Engineer: What is the target?

Analyst: A DUF6968 domain-containing protein from Nocardia, or possibly one domain of it.

Engineer: Here is its sequence: MTSIDLNDYGEFGDPIATRELISGETGGPVVVDIGAPRPHPAGWVCPYRITGIGSEPITRGVPGVDSMQALQDAVLIVGDVLASTGHPVTFHGGEPGLRRLSDR

And the starting minibinder, our first working design: SIQVKAKDLIKGIEEGKGETVVFEAVDGEEVEIKISKSQMKALKLFSEEEMEEIIKKDFGVDENSEISLVEAAKIVVYLIQVGEFLQ

In silico complex, binder last:
Amino acid sequence: MTSIDLNDYGEFGDPIATRELISGETGGPVVVDIGAPRPHPAGWVCPYRITGIGSEPITRGVPGVDSMQALQDAVLIVGDVLASTGHPVTFHGGEPGLRRLSDR
Amino acid sequence: SIQVKAKDLIKGIEEGKGETVVFEAVDGEEVEIKISKSQMKALKLFSEEEMEEIIKKDFGVDENSEISLVEAAKIVVYLIQVGEFLQ
């Protein structure tokens, strides 16, 4: 039996990368934080956090075979999440500027 | 590395209960993915066909594809996130 716990990425910690976006609905901030990739029983996991869409932060850990893949895929999944929420966001008056899984 | 057929992952999600998605890897090893109850609720918003469409569109994976365990876990993370936005 192989077991993986998708919520087992520990504390988010200080972000290693941040992008501030503007909500088209409220005019307020939507903040994307990427946490440091860390070891995980399945390989590596990179957490992301999106604050400002809804009342609660969105936080998830994205697995990868190494820290580079976990980081890369966390950023790509954030791109897809932002596109799918129905919550318009802009970066300096334009597109969020994040690639998506489908763009690979 | 552990390989998984996408159709077996999808079946495991559809049959999942409580906090666990269980499926069999290509080599016969049993795999368990632990999630929260709320995450399971988000996954249950999808039909099998909807899951097939999403993973094909966003991961380039059809139901007969063999994927790594890491990729299977990534798909579960993604489906949970999409399901949570539908709520």

Where does it sit?

Analyst: Its third strand pairs with the target's N-terminal strand, while its fourth helix lies across target R60 to V65 and the helix bearing D73 and V81. All structures and outcomes here are computed from modelled interfaces, not measured.

Engineer: In the binder, do D to F at position 58 and K to Y at 74 weaken binding?

Analyst: Yes, greatly, by prediction. Y74 packs on target I77 and L101 but forfeits lysine's salt bridge to target D73, a plausible cost. F58 only grazes the target.

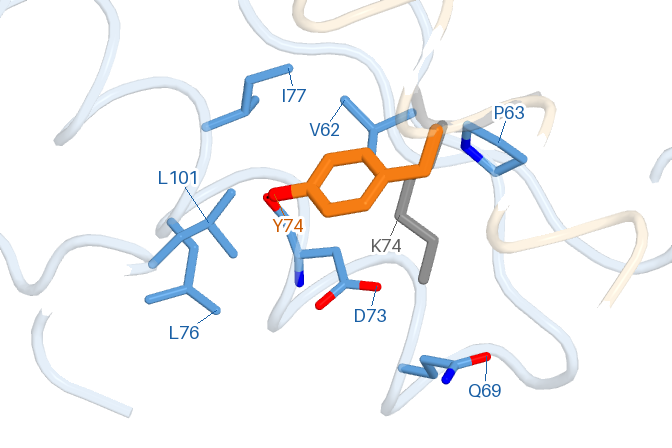
K to Y at 74 near target D73, I77 and L101, with old side chains gray, new ones orange and target residues blue. These views use one predicted model apiece and draw its polar contacts as dashes; the text follows the consensus of the predictions, so the two can differ.

Engineer: Do M to Q at 40 and Q to I at 81 improve affinity?

Analyst: No, predicted affinity is about equal. Position 40 makes no lasting contact either way. Isoleucine keeps the packing on target V81 but cannot hydrogen-bond to target Y48 and R60, suggesting those bonds are dispensable.

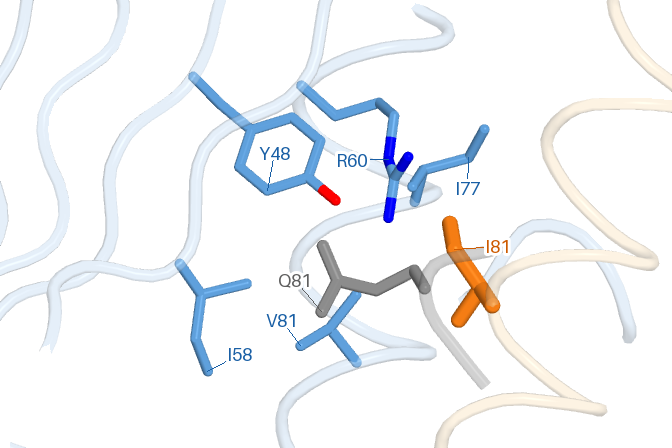
Q to I at 81 near target Y48, R60 and V81.

Engineer: Say whether I to W at 33 and A to L at 73 raise binding.

Analyst: They lower predicted binding sharply. Position 33 trades target L6 for I4, L73 presses on target I4, L6 and P63, and binder L69 loses target I4. The added bulk may crowd this patch.

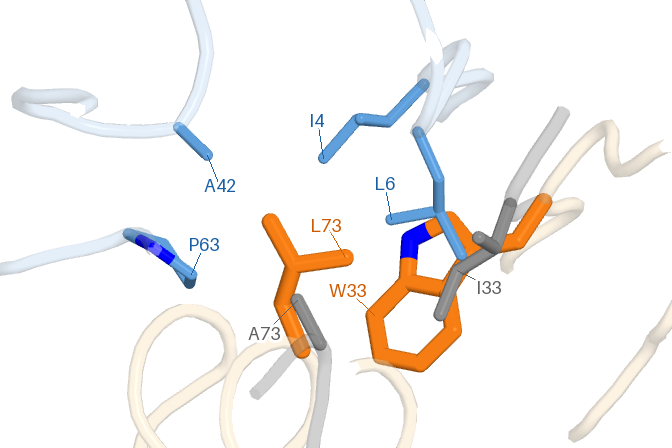
I to W at 33 and A to L at 73 near target I4, L6 and P63.

Engineer: With Q to A at 39 and V to A at 76, does the binder hold differently?

Analyst: Not really, in the model. The hydrogen bond to target N7 goes, and A76 only brushes target L6. A new bond from binder I35's backbone to target N7 may compensate.

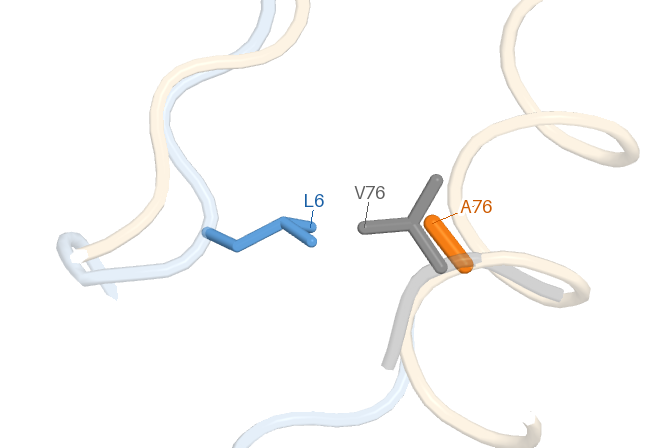
V to A at 76 beside target L6.

Engineer: How does the variant with I to Y at 35 and V to I at 76 fare?

Analyst: It is predicted to fare worse. Both positions stop packing on target L6, and binder K34 loses its backbone bond there. Larger side chains apparently fit poorly around that leucine.

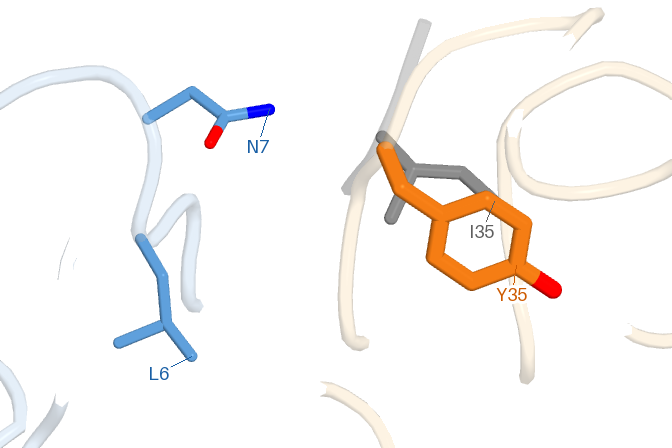
I to Y at 35 near target L6 and N7.

Engineer: Would Q to S at 39 and E to L at 71 help or hurt?

Analyst: Neither, by prediction. Serine drops the bond to target N7, which binder I35's backbone again picks up. Position 71 goes from grazing target R104 to no stable contact.

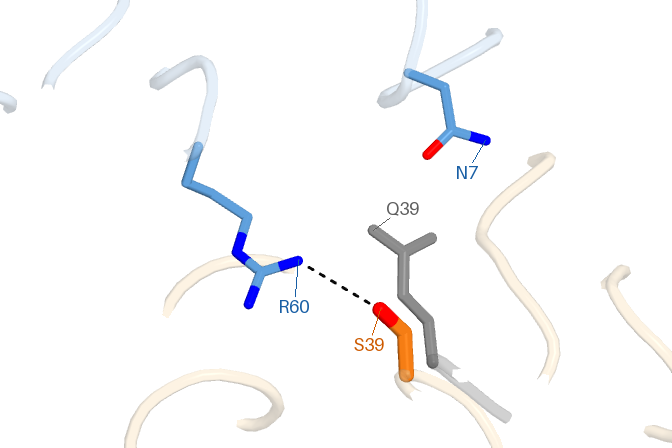
Q to S at 39 near target N7 and R60.

Engineer: Do I to T at 35 and E to N at 84 weaken binding?

Analyst: Yes, predicted binding falls. The smaller, polar threonine scarcely reaches target L6, and neutral asparagine loses the salt bridge to target R60. Either could be responsible.

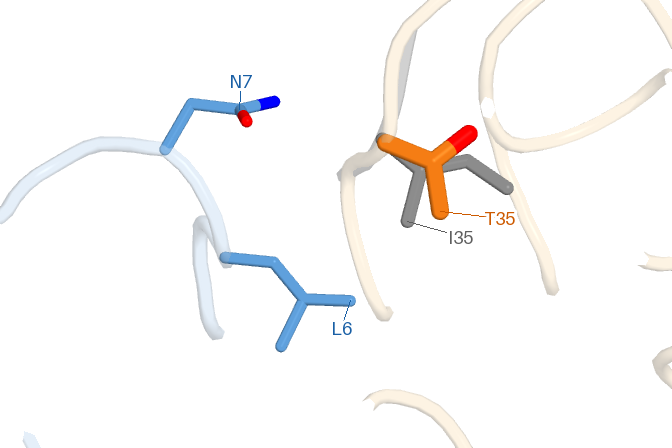
I to T at 35 near target L6 and N7.

Engineer: Do E to V at 32 and Q to I at 81 give better affinity?

Analyst: Yes, better predicted affinity, and both enter the working design. Valine, which favors strands, keeps the backbone bonds to target T2 and I4 and the packing on M1 and S3. I81 trades its hydrogen bonds for packing on target R60, alongside V81. Neither edit is tested alone.

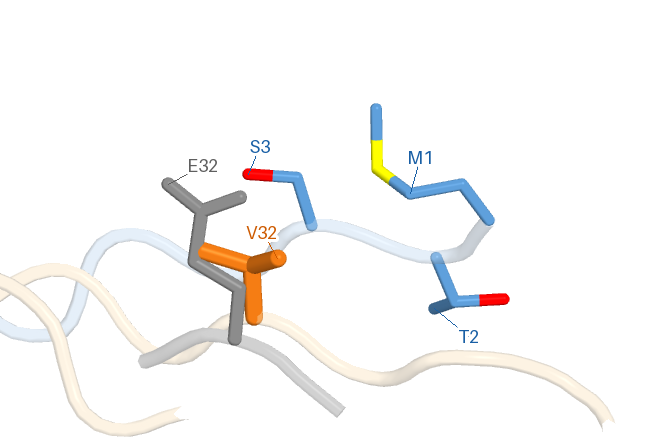
E to V at 32 beside target M1, T2 and S3.

Engineer: Say whether I to V at 55 and D to L at 58 raise binding.

Analyst: They don't; predicted binding is flat. Position 55 stays off the target. L58 loses the packing on target S102 but keeps a backbone bond to R104, which needs no particular side chain.

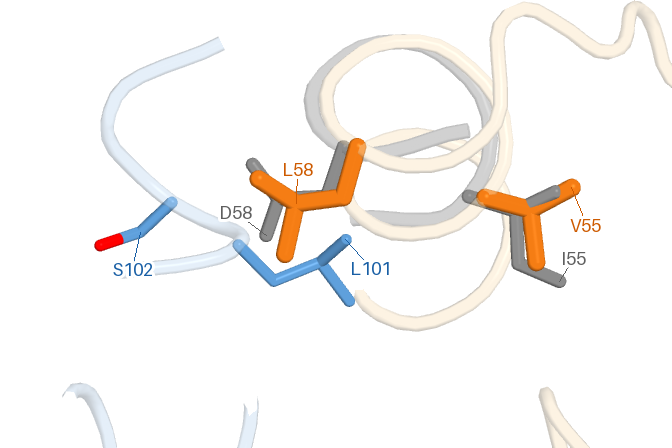
I to V at 55 and D to L at 58 near target L101 and S102.

Engineer: With V to I at 31 and V back to E at 32, does the hold change?

Analyst: The modelled hold is much the same. I31 packs on target T2, and E32 keeps the strand pairing while hydrogen-bonding to target S3. So valine at 32 seems optional.

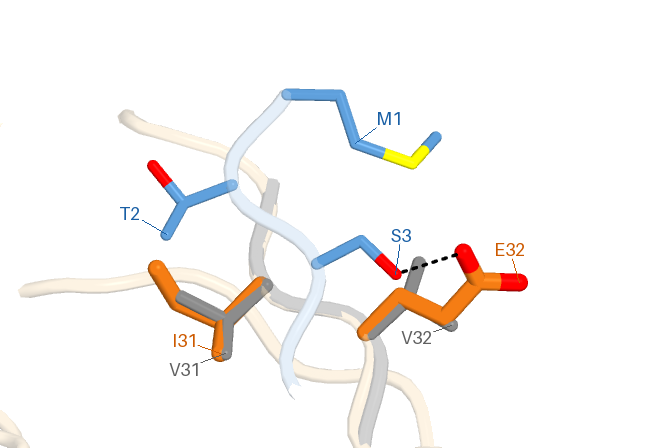
V to I at 31 and V to E at 32 along target M1, T2 and S3.

Engineer: How do V to T at 32 and V to S at 77 fare?

Analyst: Far worse, by prediction. T32 loses target M1 but preserves the pairing. S77 gives up valine's packing on target L6, R60 and P63, probably leaving a nonpolar hollow underfilled.

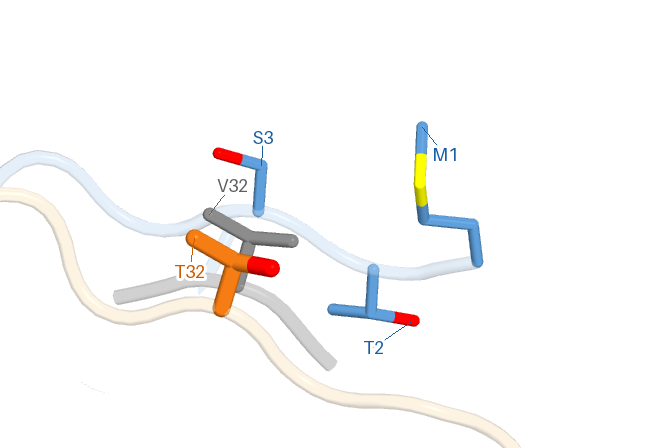
V to T at 32 beside target M1, T2 and S3.

Engineer: Would E to D at 30 and F to L at 85 help or hurt?

Analyst: Neither is expected. The shorter D30 loses target M1 but keeps its backbone bond to T2. L85 leaves target S84 yet still packs on T85, so the ring appears unnecessary.

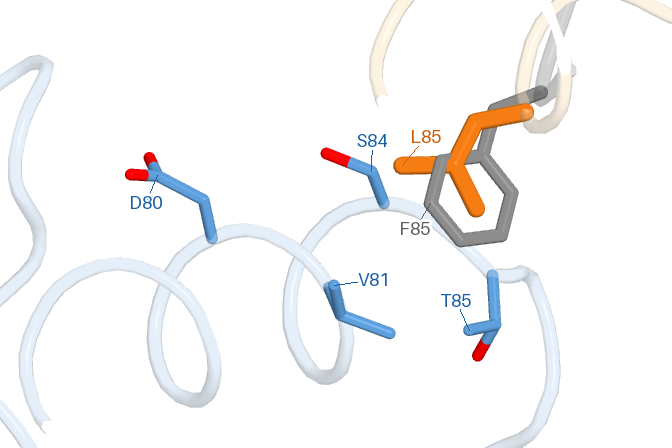
F to L at 85 near target S84 and T85.

Engineer: Do E to D at 30 and V to K at 77 weaken binding?

Analyst: Yes, severely in the prediction, and the model finds no reliable arrangement to read contacts from. Since D30 is tolerated in the previous variant, the likely cause is lysine, long and charged, near target L6 and R60.

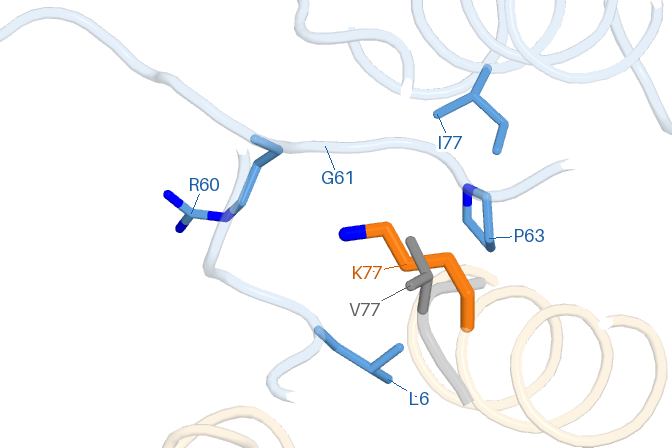
V to K at 77 near target L6, R60 and P63.

Engineer: Do I to W at 35 and K to H at 74 improve affinity?

Analyst: No, predicted affinity is far poorer, and the binder's placement is uncertain. Tryptophan may be too large beside target L6, while mostly neutral histidine is a poor substitute for lysine's bonds to target D73 and Q69.

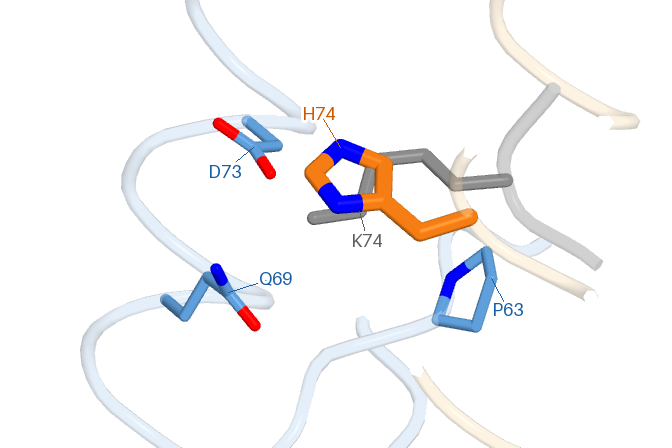
K to H at 74 near target P63, Q69 and D73.

Engineer: Say whether E to Q at 30 and I to V at 80 raise binding.

Analyst: No, computed binding stays level. Q30 keeps the contacts with target M1 and T2, so the charge seems unimportant. Position 80 merely skims target R60 either way.

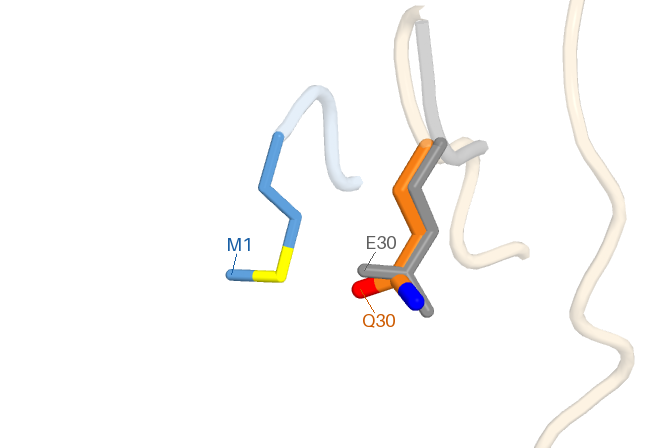
E to Q at 30 beside target M1.

Engineer: With I to L at 2 and S to H at 36, is the hold different?

Analyst: Not noticeably, by prediction. Leucine packs on target T2 as isoleucine does, and H36 turns a glancing contact with target N7 into packing, without evident benefit.

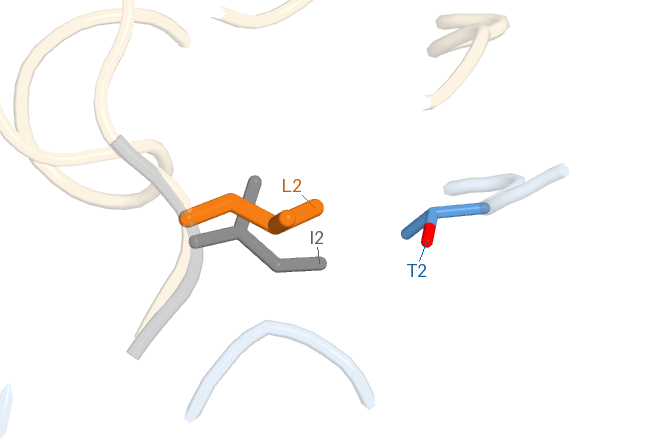
I to L at 2 beside target T2.

Engineer: How do V to I at 31 and I to V at 33 fare?

Analyst: About equally, in the model. Position 31 only grazes target T2 before and after, and the smaller V33 still packs on target L6.

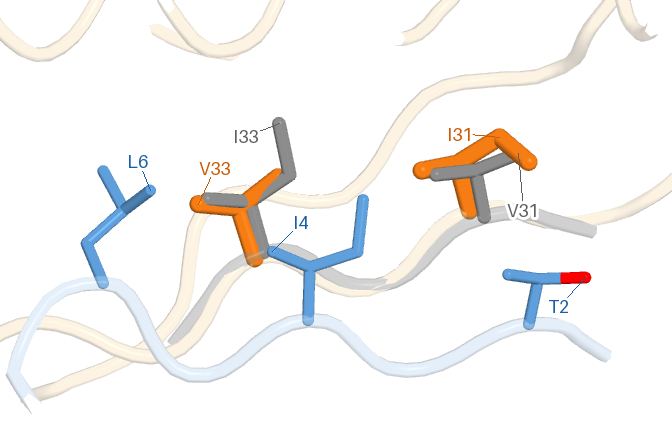
V to I at 31 and I to V at 33 near target T2, I4 and L6.

Engineer: Would D to L at 58 and V to M at 82 help or hurt?

Analyst: They are predicted to help, and both join the working design. L58 keeps the contacts with target S102 and R104, M82 newly brushes target S84, and binder Y78 regains packing on target D80. Removing a negative charge near that aspartate could help, but L58 gives no gain when paired with V55, so the cause remains unclear.

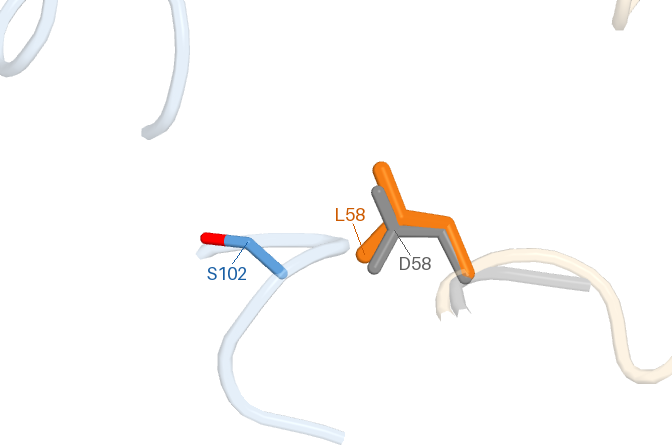
D to L at 58 beside target S102.

Engineer: Do V to T at 32 and L to I at 69 weaken binding?

Analyst: No, predicted binding looks unaffected. T32 again loses target M1 but keeps the pairing, and I69 retains the packing on target I4. That points to S77 as the source of the earlier drop with T32.

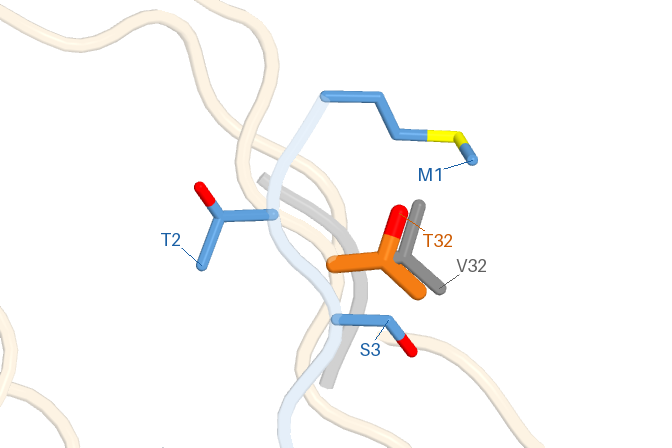
V to T at 32 near target M1, T2 and S3.

Engineer: Which design is best overall?

Analyst: The one with V32, L58, I81 and M82, predicted to bind far better than the start, with a confidently modelled interface: SIQVKAKDLIKGIEEGKGETVVFEAVDGEEVVIKISKSQMKALKLFSEEEMEEIIKKLFGVDENSEISLVEAAKIVVYLIIMGEFLQ

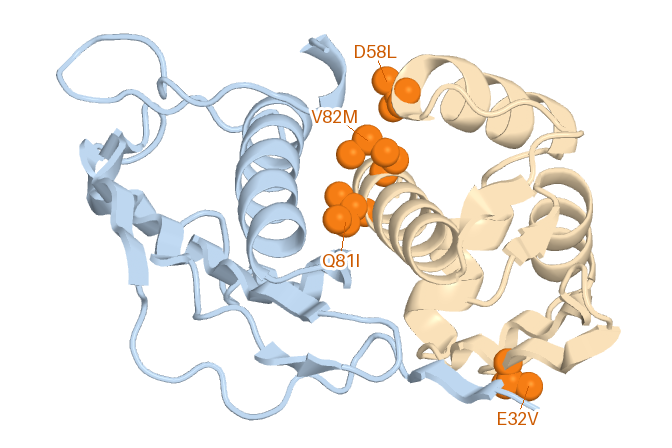
The final complex, with the target pale blue, the binder pale orange and changed side chains as orange spheres.

Engineer: What does this target want from a binder?

Analyst: The predictions favor backbone pairing from binder positions 30, 32 and 34 to target T2, I4 and L6, with latitude in the side chains at 30 and 32. Around target L6 and P63 they favor compact nonpolar residues: isoleucine or valine at 33, isoleucine at 35, alanine at 73, valine or alanine at 76, and especially valine at 77. The better designs keep binder K74 against target D73 and binder E84 against target R60, with nonpolar residues at 58, 81, 82 and 85.

Judging from paired edits, the predictions argue against extra bulk around target L6, polar residues at 35 or 77, and breaking either salt bridge.